The target was acylphosphatase from Colwellia psychrerythraea: MNVSYIAHISGRVQGVYFRASSQQQAIEYSLSGYARNLADGDVEVLLCGDEENIEKMLLWLAHGPEQAKVTEIQHEKVPWQEHHFFSIG

The binder, a nanobody, started as: DVQLVESGGGLVQPGGSLRLSCAASGRGVGIYALGWFRQAPGKEREFIGAIRPLSGRTYYAVSEKGRFTISRDNSKNTLYLQMNSLRPEDTAVYYCAALDPQLLRSASGKNLYWGQGTLVTVSS

Predicted starting complex, target first:
């Protein structure tokens, strides 16, 4: 079943390859959407695809790449959004 | 970190029913699968079942199929275990656990966070 979730990731998450690593991981889980930096220092990630693959991605986002330090993750189901790729920016 | 507190254990007669609760709290609690384990005296801890965080799909150990039901109230972040037709061999300390959704099928047996346990005694 295809659904969309938005995640808000807080901590030391900008300038540490978070968005690029998220893209790589999302492709591995067959998810589309995006990862983008927010002005307040957080990262916003839209995840679109299979709900159980989104579960895996959310747990990955809670840790992030080695250089990141995730201190908070929030998620919310949003209306389905069609994306053909997982983009950065 | 995730914190888990079990309640509802006690003494019950064979054939009876009991409902256990596990209050879950903490950072990111909604992204974990939640499950139940038990440990009878002198035995290894064994998996009962788990429920996925988003899909809500449940998994049960084959031996517990049909008597136990796992449910989750996301508004209260509470996991439940409904146990019916209880037998003396169900006597154990019951544990709530937060689990990696990728590892739910118990091949690894790894849990990320544990509760303190609640004792269930099934005896006349």
């Amino acid at each position: 079943m295809n659904v969309s979730y938005i995640a808000h990731i807080s901590g030391r998450v900008q300038g540490v390859y978070f968005r690029a690593s998220s893209q790589q991981q999302a492709i591995e889980y067959s998810l589309s959407g995006y990862a983008r930096n927010l002005a307040d220092g957080d990262v916003e990630v839209l995840l679109c695809g299979d709900e159980e693959n989104i579960e895996k991605m959310l747990l990955w986002l809670a840790h992030g790449p080695e250089q990141a330090k995730v201190t908070e993750i929030q998620h919310e189901k949003v209306p389905w959004q069609e994306h053909h790729f997982f983009s950065i920016g | 970190d995730v914190q888990l507190v079990e309640s509802g254990g006690g003494l019950v007669q064979p054939g009876g029913s009991l409902r256990l609760s596990c209050a879950a709290s903490g950072r990111g609690v909604g992204i974990y699968a939640l499950g139940w384990f038990r440990q009878a005296p002198g035995k290894e801890r064994e998996f009962i079942g788990a429920i996925r965080p988003l899909s809500g799909r449940t998994y049960y150990a084959v031996s517990e199929k049909g008597r136990f039901t796992i449910s989750r109230d996301n508004s209260k972040n509470t996991l439940y275990l409904q146990m019916n037709s209880l037998r003396p061999e169900d006597t154990a300390v019951y544990y709530c656990a937060a689990l990696d959704p990728q590892l739910l099928r118990s091949a690894s047996g790894k849990n990320l966070y544990w509760g303190q346990g609640t004792l269930v005694t099934v005896s006349s």

All structures and outcomes here are predictions from a model, and none has been checked by experiment.

## Design 1: G28W/R52N

The double swap G28W/R52N was predicted to bind more weakly than the starting design. Binder R52, in CDR2, had formed salt bridges with target E52 and E55, while G28, in CDR1, only grazed target I73. The variant could not be placed reliably. Losing a positive charge beside two glutamates was a plausible cause, though the bulky tryptophan may have contributed.

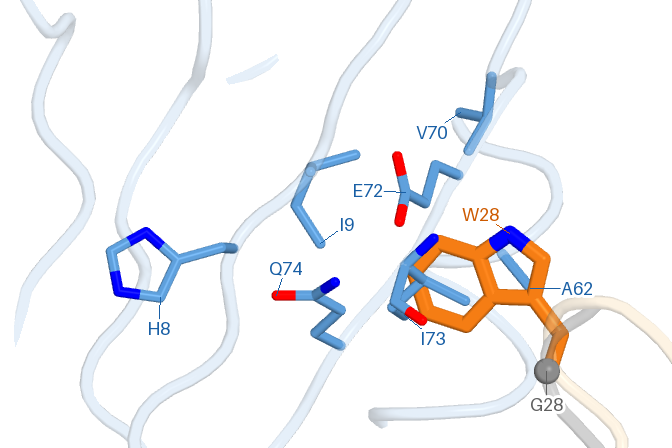
G28W is overlaid on the earlier pose, with the old residue gray, the new one orange and target residues, including V70, E72 and I73, blue. Each close-up shows one of several predicted models, with close polar atoms joined by dashes; only those that persist from model to model count as bonds in the text.

## Design 2: S55M

S55M was also predicted to weaken binding. Binder S55, in CDR2, had hydrogen-bonded to target E52 and made a backbone hydrogen bond to target E55. Methionine, longer and lacking a hydroxyl, probably suited this polar spot poorly, and the binding mode became uncertain.

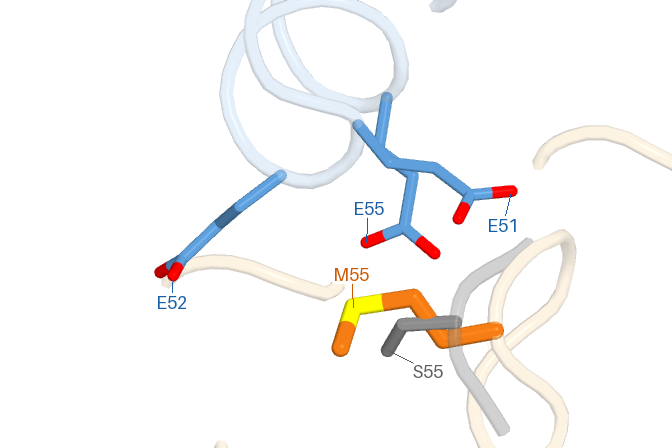
S55M is shown beside target E51, E52 and E55.

## Design 3: R27S/R52Q

R27S/R52Q was predicted to be deleterious. Binder R27, in CDR1, had lain against target T71 and E72 and hydrogen-bonded to the T71 backbone. With both arginines gone, no dependable pose emerged. Again a neutral amide at binder position 52 accompanied a setback, which suggested, without isolating them, that the salt bridges mattered.

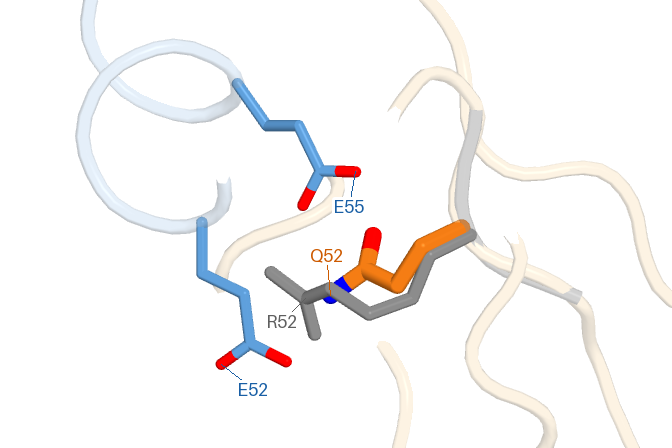
R52Q appears with target E52 and E55.

## Design 4: Q102A

With Q102A, in CDR3, the nanobody was predicted to bind more tightly, and this became the best design so far. Alanine gave up the glutamine's hydrogen bond to target Y29 but still rested on target K56, and binder S55 gained a hydrogen bond to target E55. Perhaps the smaller side chain let the binder settle more closely.

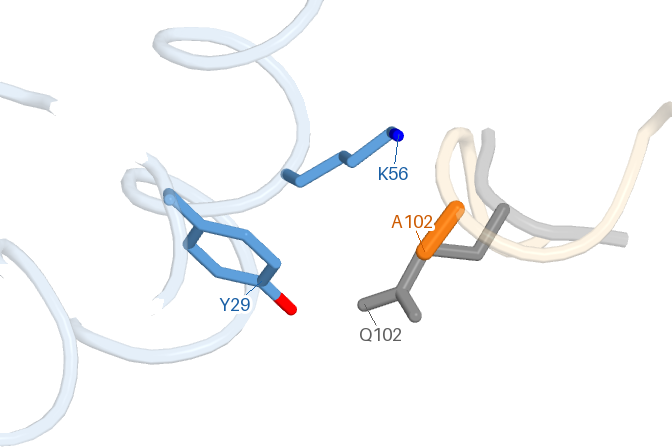
Q102A is shown with target Y29 and K56.

## Design 5: L54D

Adding L54D to the Q102A design was predicted to weaken binding greatly. Binder L54, in CDR2, had nestled against target Y5, E51 and E55, with a backbone hydrogen bond to E55. The aspartate variant had no reliable placement, probably because it removed a hydrophobic surface and brought negative charge among glutamates.

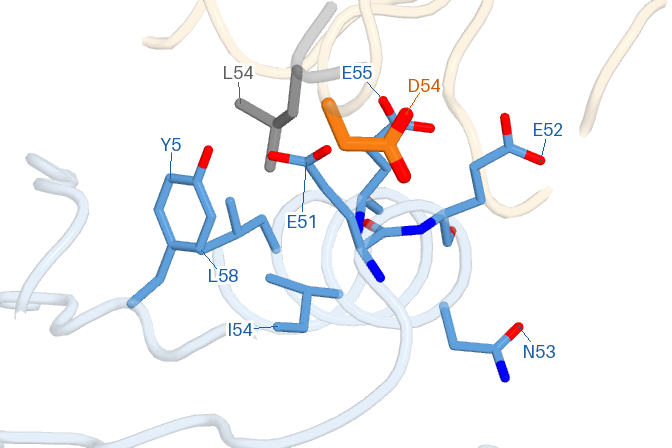
L54D is overlaid on the earlier pose near target Y5, E51 and E55.

## Design 6: S55H

S55H was predicted to be strongly deleterious. In the best design so far, the binder's serine hydrogen-bonded to both target E52 and E55; with histidine, the complex was poorly defined. As with methionine, the side chain was probably too large to reproduce that close arrangement.

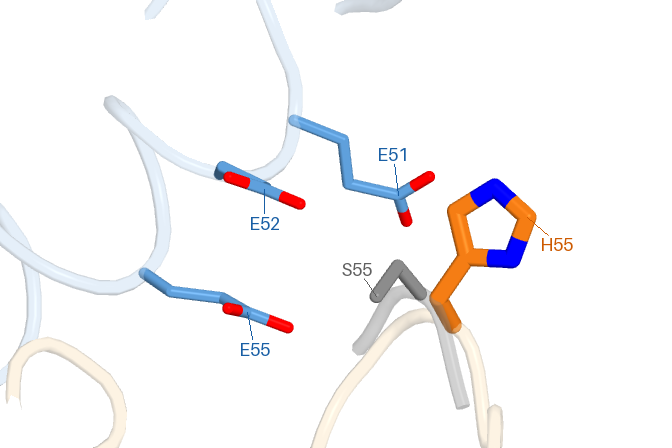
S55H appears beside target E51, E52 and E55.

## Design 7: I31L/Y32H

The CDR1 pair I31L/Y32H was predicted to be neutral and was not kept. Binder L31 retained isoleucine's contacts with target L58 and L59 and also reached I73 and H75. Binder H32 leaned on target L59 as tyrosine had, while binder R27 stopped packing against target T71. The leucine's wider reach thus came with no net gain.

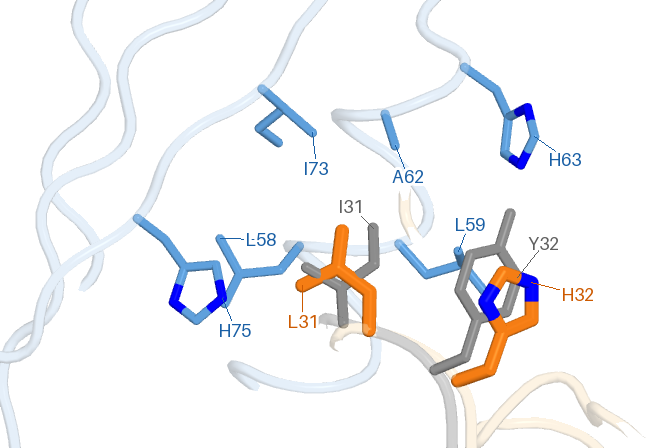
I31L/Y32H is shown with target L58, L59, I73 and H75.

## Design 8: I31L/L112N

I31L/L112N was predicted to bind much more tightly, and both swaps joined Q102A in the best design so far. Binder L31 touched target H75 as well as L58 and L59. In CDR3, L112 had only brushed target L59, and N112 made no lasting contact, but neighbouring N111 now met target H63. Binder R27 again lost its packing against target T71. A polar residue at position 112 may have repositioned the loop, although neither swap was tried alone.

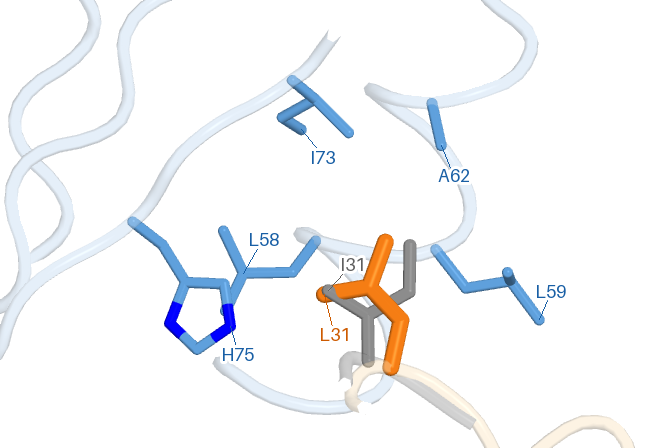
I31L appears with target L58, L59 and H75.

## Design 9: L54W

L54W was predicted to bind far more weakly than this new best. The binder's leucine had fitted against target Y5, E51 and E55, whereas tryptophan gave no convincing pose. Hydrophobicity alone seemed insufficient here, and size and shape probably counted too.

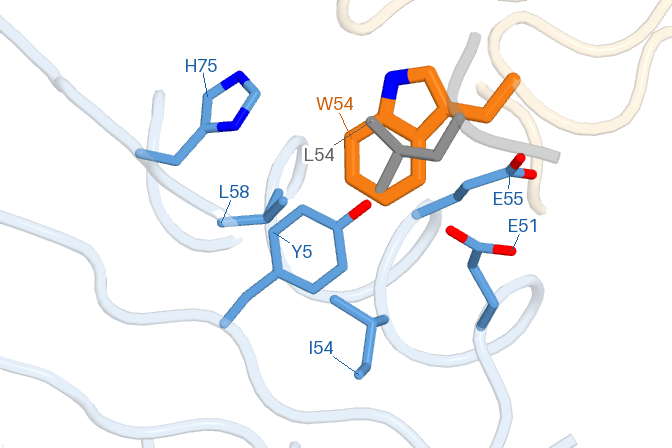
L54W is shown among target Y5, E51, I54 and E55.

## Design 10: L54D/N111F

The prediction for L54D/N111F was strongly deleterious. It replaced both the binder leucine beside target Y5 and the binder asparagine beside target H63, leaving the complex unresolved. Since L54D had been very damaging alone, this said little about phenylalanine at position 111.

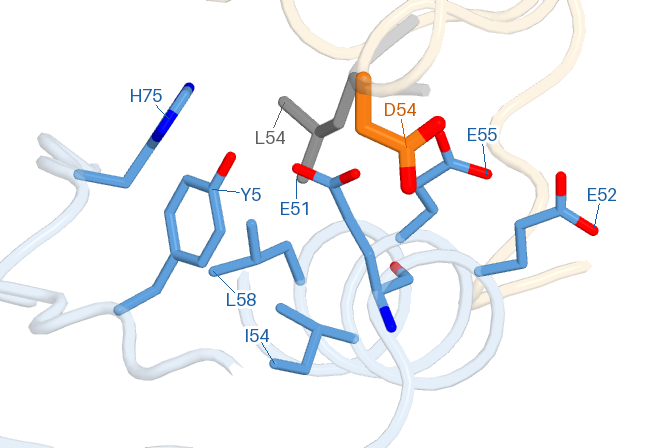
L54D is laid onto the earlier pose beside target Y5, E51 and E55.

## Design 11: L54Y/A102Y

Much weaker binding was also predicted for L54Y/A102Y. Large rings replaced the binder's leucine at target Y5 and its alanine at target K56, and no trustworthy pose remained. Crowding at either site would fit the earlier results, but the two could not be separated.

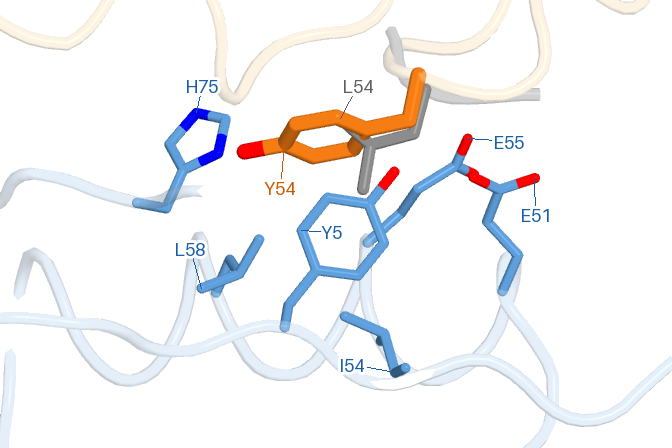
L54Y is overlaid on the earlier pose near target Y5, E51 and E55.

## Design 12: L103S/L104I

L103S/L104I was predicted to be beneficial, and both swaps were carried forward. Neither CDR3 position touched the target consistently, before or after. Binder S55 no longer packed against target E52, though it kept its hydrogen bonds. The contacts did not explain the gain.

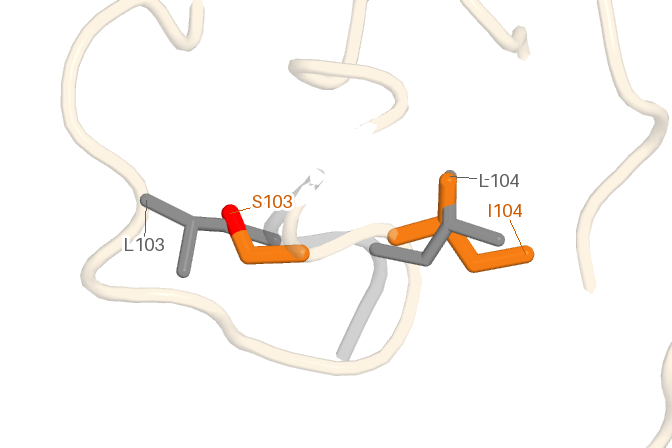
L103S/L104I is shown with no target residue close enough to draw.

## Design 13: N111S

N111S was predicted to bind much more weakly than the best design so far. Binder N111 had rested against target H63, whereas serine made no stable target contact. This single swap suggested that asparagine's extra reach mattered, although it may also have supported the shape of CDR3.

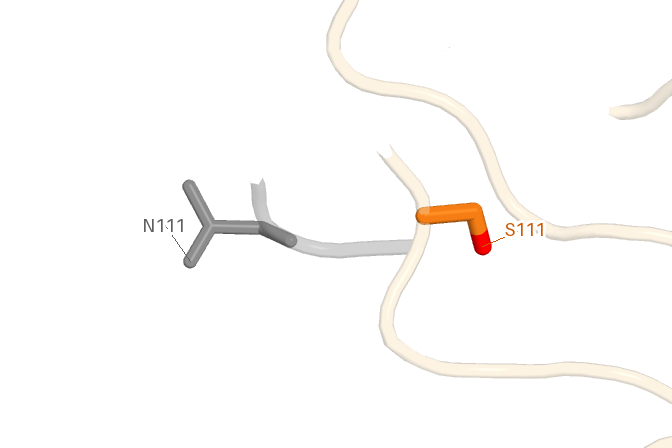
N111S is shown with the old binder laid onto the new pose and no target residue within drawing range.

## Design 14: G28T/S103T

G28T/S103T was predicted to leave binding about unchanged and was set aside. These binder positions, in CDR1 and CDR3, lacked persistent target contacts with either residue, which may be why modest changes were tolerated.

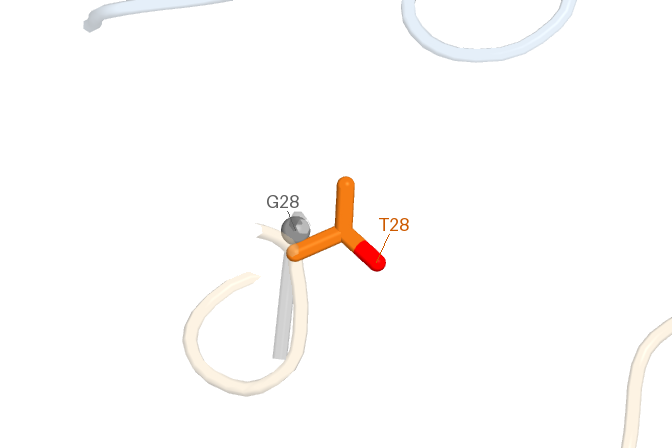
G28T appears without any target residue near enough to draw.

## Design 15: V29F/Y32H

Weaker binding was predicted for V29F/Y32H, in CDR1. Binder position 29 had no regular target contact as valine or phenylalanine, and H32 preserved tyrosine's contact with target L59. The contacts therefore offered no explanation, and neither swap could be singled out.

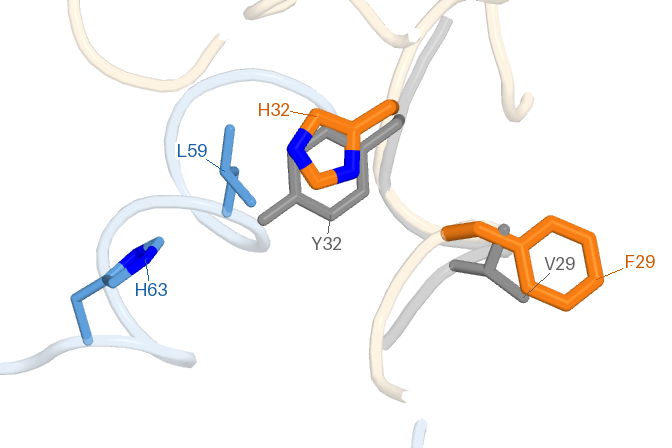
V29F/Y32H is shown with target L59 and H63.

## Design 16: Y32L/S55K

Y32L/S55K was predicted to be highly deleterious. The binder lost the aromatic ring on target L59 and the serine bonded to target E52 and E55, and its placement became uncertain. Lysine might seem a natural partner for glutamates, but the result fitted a need for a small residue at binder position 55. Y32L may have added to the cost.

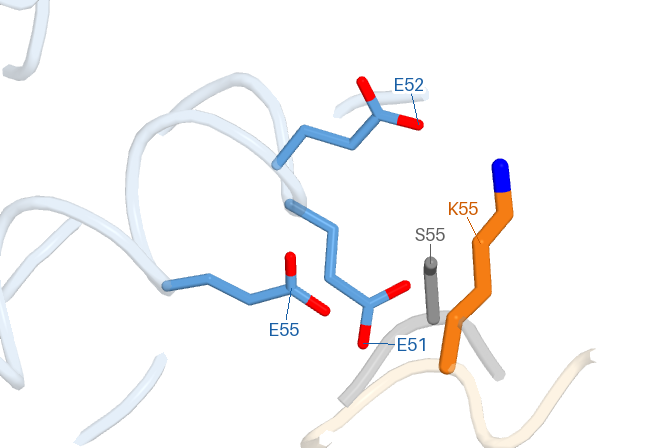
S55K appears beside target E51, E52 and E55.

## Design 17: L31H/S55R

L31H/S55R was likewise predicted to bind far more weakly. Binder L31 had lain against target L58 and L59, a hydrophobic patch probably less suited to histidine, while arginine put another long side chain in place of the hydrogen-bonding serine. No clear pose emerged, and either swap could have been responsible.

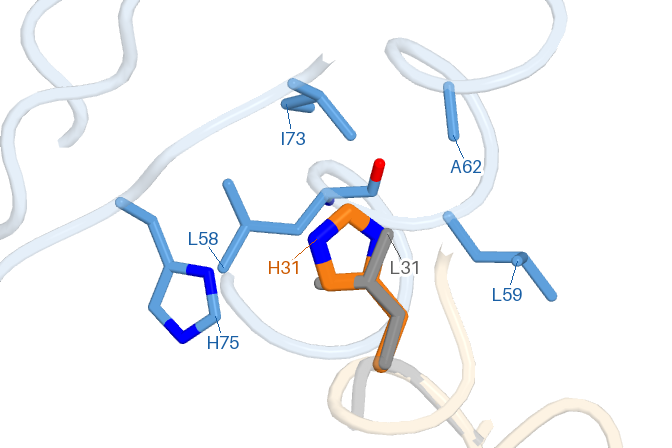
L31H is overlaid on the earlier pose near target L58, L59 and H75.

## Design 18: P53Y

P53Y, in CDR2, was predicted to weaken binding sharply. Tyrosine still touched target E55 as proline had, but binder S55 lost hydrogen bonds to target E52 and E55, and binder L31 lost contact with target L58. The compact, rigid proline probably held the loop in a shape that allowed those contacts.

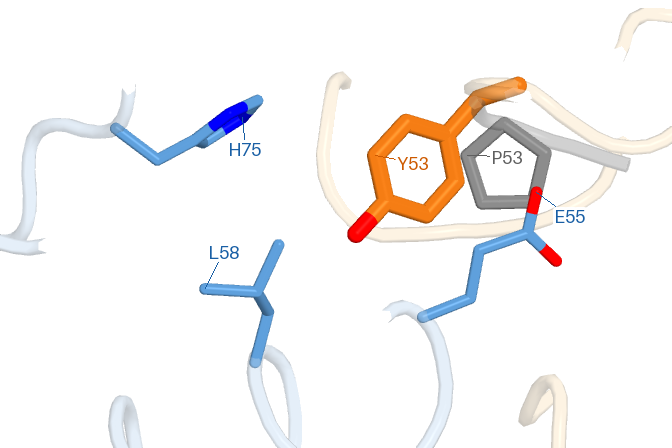
P53Y is shown with target E55, L58 and H75.

## What the predictions favored

Design 12 was the best overall. It carried I31L/Q102A/L103S/L104I/L112N and was predicted to bind much more tightly than the start, with a confidently modelled interface.

Its sequence was: DVQLVESGGGLVQPGGSLRLSCAASGRGVGLYALGWFRQAPGKEREFIGAIRPLSGRTYYAVSEKGRFTISRDNSKNTLYLQMNSLRPEDTAVYYCAALDPASIRSASGKNNYWGQGTLVTVSS

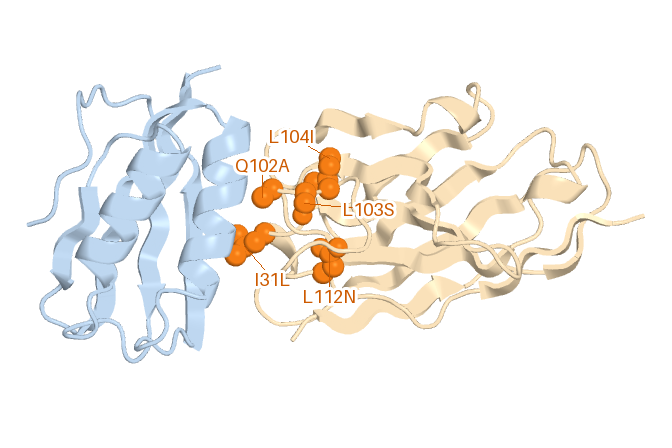
The whole final complex is shown with the target pale blue, the binder pale orange and the side chains that differ from the start as orange spheres.

The predictions favored a CDR2 closely fitted to the target's acidic helical surface at E51, E52 and E55. On the binder, that meant a positive R52 for salt bridges, a compact P53, a medium-sized hydrophobic L54 reaching target Y5, and a small, hydrogen-bonding S55. Binder Y59 added a hydrogen bond to target E52.

Further along, target L58 and L59 were matched by nonpolar surfaces, with binder L31 on both and Y32 on L59. Binder D100 and P101 also lay against target L59, and binder R27 hydrogen-bonded to the backbone of target V70. In CDR3, the predictions favored a small A102 against target K56 and an asparagine at position 111 against target H63. Binder S103, I104 and N112 arrived in beneficial pairs without steady contacts of their own.

The clearest things to avoid in the binder were an acidic or bulky aromatic residue at position 54, a larger side chain at 55, tyrosine at 53 and serine at 111. Removing the charge at 52 also looked unfavorable, though that evidence came only from paired swaps.